# Refining a minibinder against a Copia-like retrotransposon domain

An exposed protein surface that mixes oily and charged groups poses a problem for a binder: it must cover the first without stranding the second away from water. The target here, a Retrotransposon Copia-like N-terminal domain-containing protein from Magnoliopsida, presented such a surface, with aromatic and aliphatic side chains lying among lysines and an arginine. All structures and binding effects below were computed, not measured.

Target sequence: MPSSSDQFENGTNPYYLHQSDSPGTVLVTQPLVSDNYNSWKRSMIKALSAKNKLGFVDGSLTAPDSTSTLFSSWTRANNMVNSWILNSVSKDIAASLLYHSTAAAIWKDLEDRFAQNNGPRIFQLKKKLSDLVQGSMSVTTYYTQLKIIWDELVSVRPFCTCLQCNCGGI

Starting 64-residue binder: SKFEEIVEELIEEYKDLPPPELKEIVIAKAMVAAGLISDLFDELLSMSFEEIEETVERIIKELN

Mutations always refer to the binder, and residues numbered above 100 belong to the target. Each mutant was built from and compared with the working design, the best one up to that point.

## 1. F41N and F49Y

Phe41, in the binder's helix 3, packed against Lys126, Trp150 and Leu153. Phe49, in helix 4, touched Tyr143, Leu146 and Lys147. Engineered into the working design, F41N and F49Y loosened predicted binding. No reliable pose emerged. Both mutations added polarity beside hydrophobic surface, but their effects could not be separated.

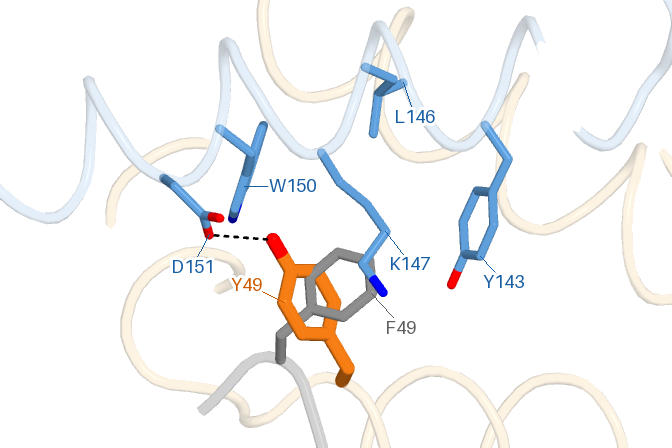
F49Y near Tyr143, Leu146 and Lys147, with the old side chain gray, the new one orange and target residues blue. The close-ups each come from a single predicted structure, whose polar contacts are dashed; some don't hold up in repeat predictions, and the text doesn't count them.

## 2. K29D and L44R

Lys29, in helix 2, lay against Tyr142, while Leu44, in helix 3, rested on Trp150. If K29D and L44R went ahead, the working design was expected to remain by far the better binder. The mutant could not be placed with confidence. Aspartate lacks lysine's long aliphatic stem, and arginine replaced a hydrocarbon contact with a charged side chain, so either could have weakened packing.

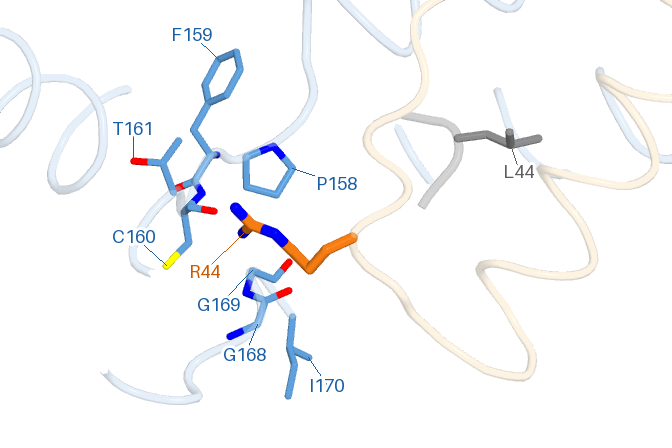
L44R laid onto the earlier pose, near Pro158, Phe159 and Cys160.

## 3. F41L and L45E

Phe41 and its helix 3 neighbor Leu45 both covered Trp150 and Leu153, and the backbone of Leu45 hydrogen-bonded to Arg157. With F41L and L45E, the binder was predicted to bind less avidly. Leu41 kept Trp150 and Leu153 but traded Lys126 for Arg157. Glu45 touched Val154 and formed a salt bridge with Arg157. That bridge apparently did not offset the lost packing, which included three binder residues leaving Leu146, although Val32 moved onto it.

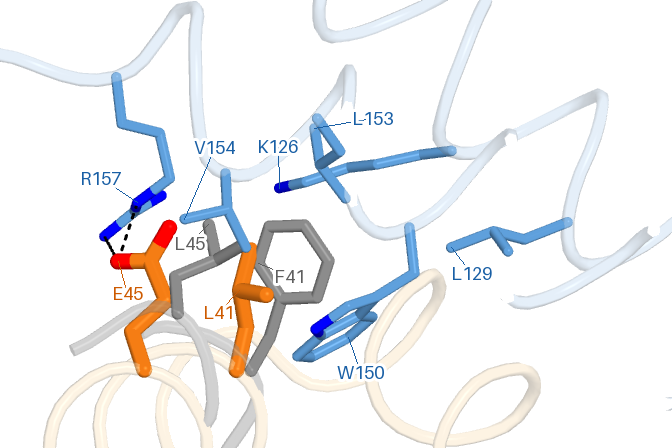
F41L and L45E beside Trp150, Leu153, Val154 and Arg157.

## 4. E24V and L45D

Glu24, in helix 2, hydrogen-bonded to Thr140 and packed on Tyr143, while Leu45 covered Trp150 and Leu153. Introducing E24V and L45D sharply loosened modelled binding and left the pose uncertain. Valine cannot make the side-chain hydrogen bond, and aspartate may have held its charge too close to hydrophobic surface.

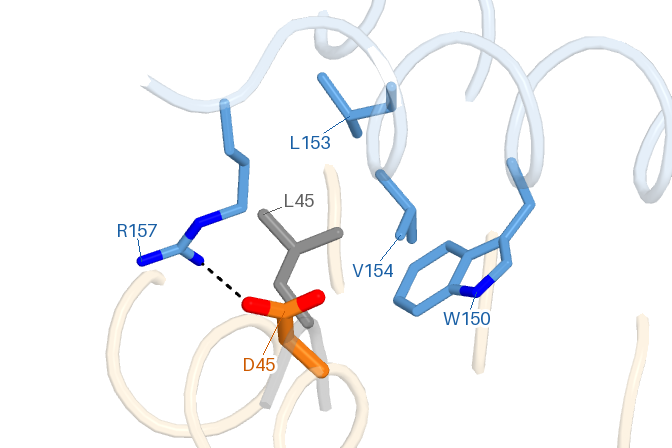
L45D near Trp150, Leu153 and Arg157.

## 5. E21A, E24V and L44Y

Glu21, in helix 2, touched Val139; Glu24 engaged Thr140 and Tyr143; and Leu44 met Trp150. With E21A, E24V and L44Y in place, the working design was predicted to outperform the mutant by a wide margin. No dependable pose was found. Two shortened side chains and a bulkier one may have disturbed both ends of the interface.

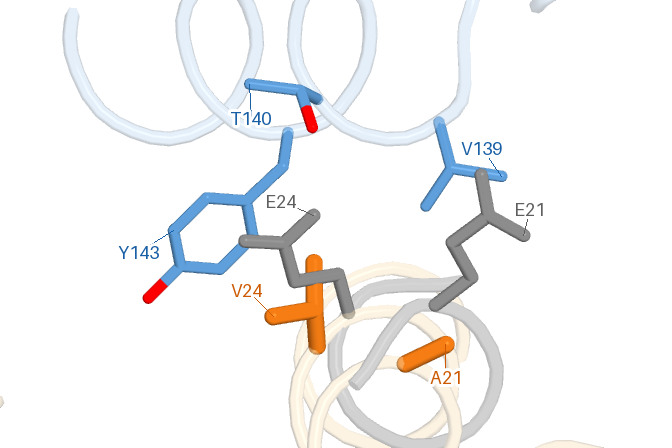
E21A and E24V by Val139, Thr140 and Tyr143.

## 6. E24V and F49P

Glu24 and Phe49 shared Tyr143, with Glu24 also bonding to Thr140 and Phe49 reaching Leu146 and Lys147. With E24V and F49P, the binder was expected to bind about as before, so the working design stayed. The pose shifted: Val24 packed on Val139 and Tyr143, and Pro49 made no lasting contact. Ala28 and Met31 moved onto Tyr143, while Ile27 left it. This repacking may have compensated, suggesting that neither original side chain was indispensable.

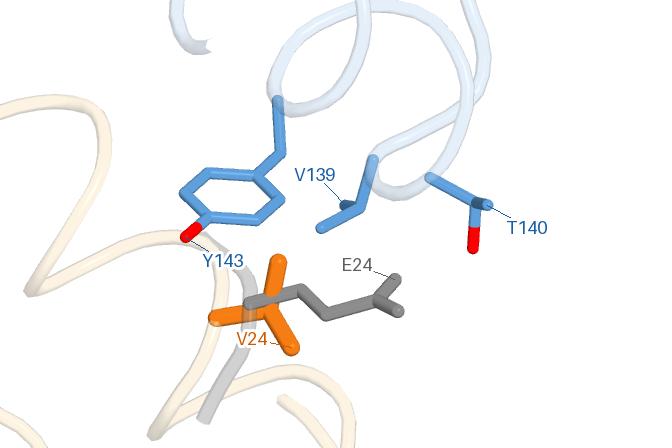
E24V near Val139, Thr140 and Tyr143.

## 7. F41E and S46N

Phe41 lay against Lys126, Trp150 and Leu153, whereas Ser46, also in helix 3, had no consistent partner. Engineered into the working design, F41E and S46N tightened predicted binding, and both were carried forward. Glu41 formed salt bridges with Lys126 and Arg157, and Asn46 touched Cys167. The binder's Ala34 gained Trp150 and Val32 gained Leu146, though Leu45 lost its backbone hydrogen bond. A carboxylate between two positive groups plausibly helped, but neither mutation was tested alone.

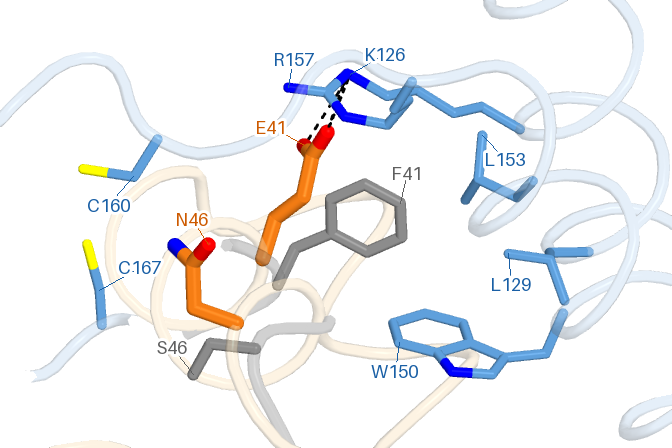
F41E and S46N with Lys126, Arg157 and Cys167.

## 8. E24D and M31E

Glu24 still bonded to Thr140, and Met31, midway along helix 2, packed on Trp150. Once E24D and M31E went in, the working design was computed to be much the stronger binder. The mutant had no trustworthy pose. Aspartate shortened the reach toward Thr140, and Glu31 probably put a charge where it was costly to bury.

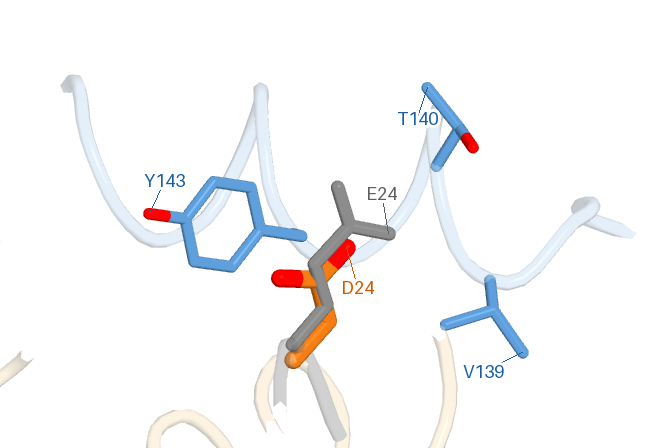
E24D beside Thr140 and Tyr143.

## 9. K29A, L44S and F49V

Lys29 contacted Tyr142, Leu44 contacted Trp150, and Phe49 now touched Tyr143 and Lys147. With K29A, L44S and F49V, the binder was predicted to bind far less avidly, and its placement was unresolved. Shrinking three side chains at once may have removed too much packing, without revealing which loss mattered.

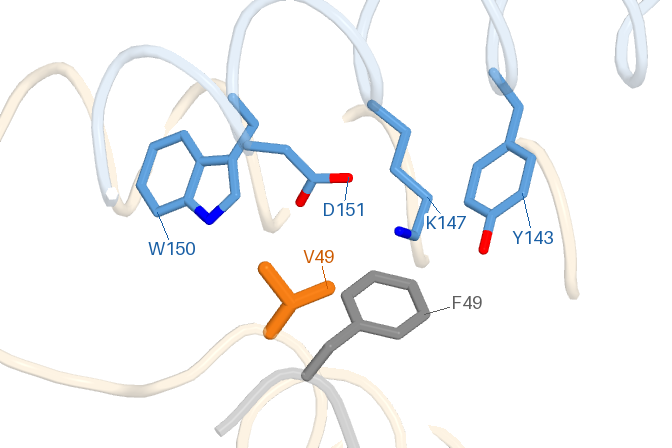
F49V laid onto the earlier pose, near Tyr143 and Lys147.

## 10. E21K and V32E

Glu21 rested on Val139, and Val32, in helix 2, on Leu146. Adding E21K and V32E greatly loosened computed binding, with no convincing pose. A carboxylate facing leucine was a likely liability, though the charge reversal at position 21 could also have contributed.

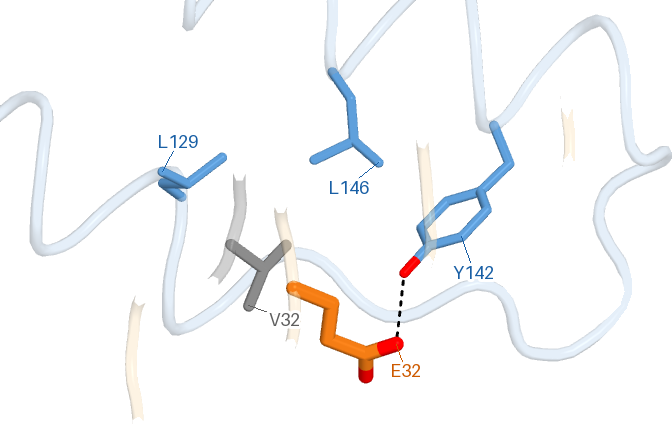
V32E near Leu129, Tyr142 and Leu146.

## 11. L17Y, E41F and L44K

Leu17, in a binder loop, only grazed Val139. Glu41 bridged Lys126 and Arg157, and Leu44 packed on Trp150. If L17Y, E41F and L44K were adopted, the working design was expected to stay far ahead as a binder. No clear pose resulted. The mutant gave up both of Glu41's salt bridges and added a positive charge near an already positive patch, a plausible double penalty.

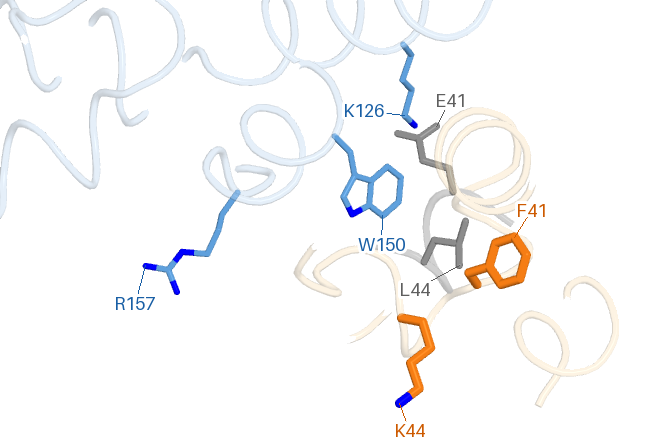
L44K and E41F near Lys126, Trp150 and Arg157.

## 12. E21L and V32M

Glu21 and Val32 touched Val139 and Leu146, respectively. With E21L and V32M, the modelled binder bound much less avidly and lacked a reliable pose. Both replacements were hydrophobic, like their partners, so the contacts did not explain the loss. Methionine may have been too long for the space.

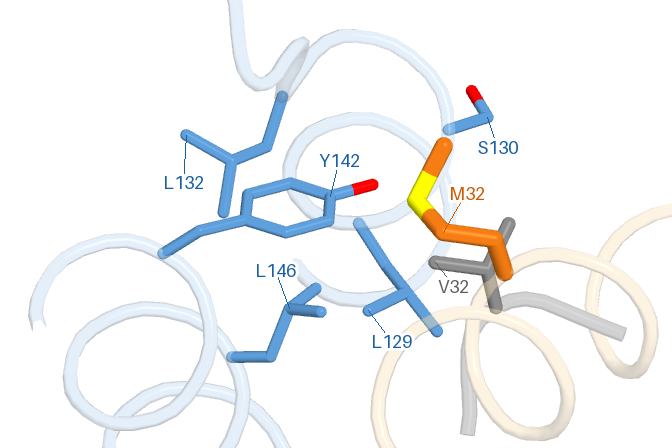
V32M among Leu129, Ser130, Tyr142 and Leu146.

## 13. I25W and N46W

Ile25, in helix 2, sat against Val139 and Tyr142, while Asn46 touched Cys167. Engineered into the working design, I25W and N46W severely loosened predicted binding. The complex could not be modelled confidently, perhaps because one or both bulky indole rings crowded the interface.

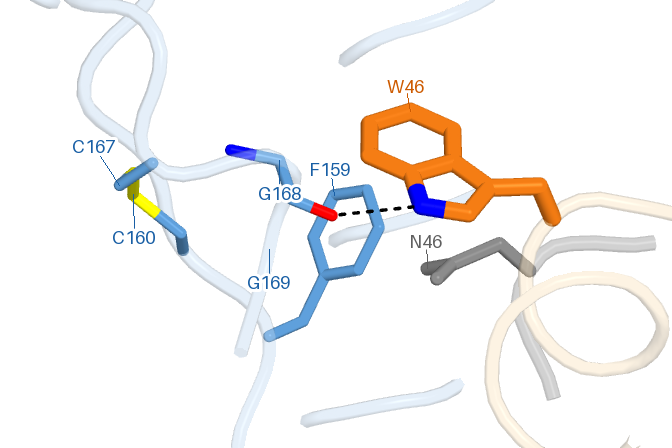
N46W near Phe159, Cys160 and Cys167.

## 14. L17F, E24N and F49M

Leu17 brushed Val139, Glu24 engaged Thr140 and Tyr143, and Phe49 met Tyr143 and Lys147. Against a mutant carrying L17F, E24N and F49M, the working design was predicted to bind far better. The pose was again uncertain. Asparagine might have fallen short of Thr140, but no single cause could be assigned.

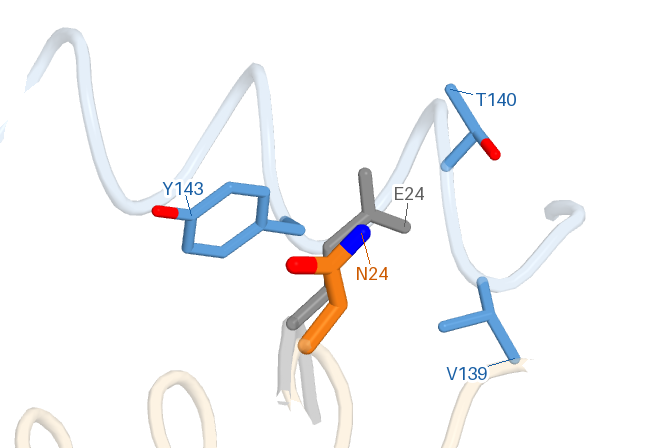
E24N by Val139, Thr140 and Tyr143.

## 15. E24P, E41Y and D42N

Glu24 bonded to Thr140, Glu41 paired with Lys126 and Arg157, and Asp42, in helix 3, lightly touched Arg157. With E24P, E41Y and D42N, the binder was expected to bind less avidly. Pro24 packed on Val139 and Tyr143 without the hydrogen bond, and Asn42 had no stable partner. Tyr41 recovered the contacts Phe41 once made, but the salt bridges were gone. Aromatic packing seemingly could not make up for these polar losses, and proline may also have strained helix 2.

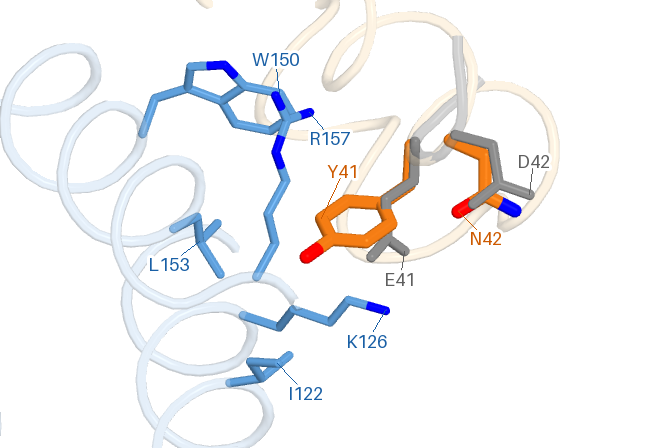
E41Y and D42N with Lys126, Trp150, Leu153 and Arg157.

## 16. G35A and F49V

Gly35, in helix 2, made no persistent contact, while Phe49 touched Tyr143 and Lys147. Introducing G35A and F49V tightened modelled binding, and this mutant became the working design. Ala35 reached Lys126, and Val49 kept only Lys147. Tyr143 gained packing from Met31 and a hydrogen bond from the binder's Glu53. Alanine may have steadied the helix while valine made room around Tyr143. F49V had also appeared in mutant 9, so its value evidently depended on its companions.

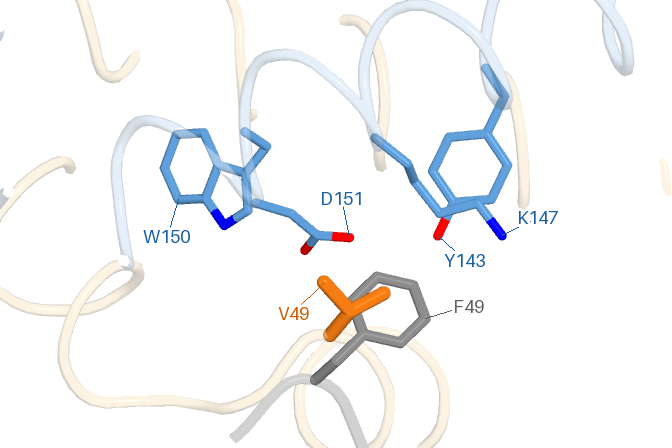
F49V near Tyr143 and Lys147.

## 17. I25M, L44M and L45A

Ile25 packed on Val139 and Tyr142, Leu44 on Trp150, and Leu45 on Trp150, Leu153, Val154 and Arg157. If I25M, L44M and L45A went ahead, the working design was predicted to be outperformed, so all three were kept. Both methionines preserved their predecessors' contacts, and Ala45 retained only Arg157. Met31 gained Leu146 and Lys147, and Ala35 gained Leu129. Flexible methionines and a smaller residue 45 may together have let helix 2 settle more snugly.

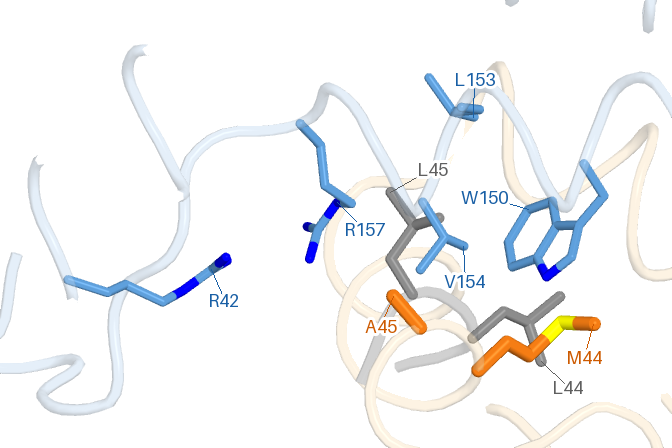
L45A and L44M near Trp150, Leu153, Val154 and Arg157.

## What this target wants from a binder

Mutant 17 was the best design overall, with a confidently modelled interface and far stronger predicted binding than the start. It carried I25M, G35A, F41E, L44M, L45A, S46N and F49V.

Final binder: SKFEEIVEELIEEYKDLPPPELKEMVIAKAMVAAALISDLEDEMANMSVEEIEETVERIIKELN

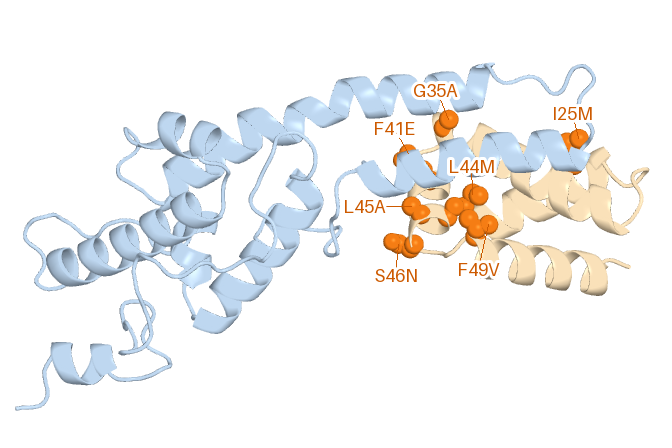
The final complex, with the target pale blue, the binder pale orange and side chains that differ from the start as orange spheres.

The predictions favored a hydrophobic core of modestly sized side chains. Binder Met25 covered Val139 and Tyr142, Ile27 and Ala28 met Tyr143, and Val32 met Leu146. Met31 spanned Tyr143 to Trp150, whose ring also received Ala34 and Met44. Small residues suited positions 35, 45 and 49 in the combinations retained.

At the rim, the predictions favored acidic side chains. Glu41 paired with Lys126 and Arg157, Asp42 with Arg157, and Glu53 with Lys147 while also bonding to Tyr143. Glu24 hydrogen-bonded to Thr140, although one shifted pose managed without it.

The predictions disfavored mutants with charges at 31, 32, 44 or 45, serine or tyrosine at 44, methionine at 32, tryptophans at 25 and 46, or replacements for Glu21. Because mutations always came in groups, these cautions apply to combinations rather than to proven single culprits.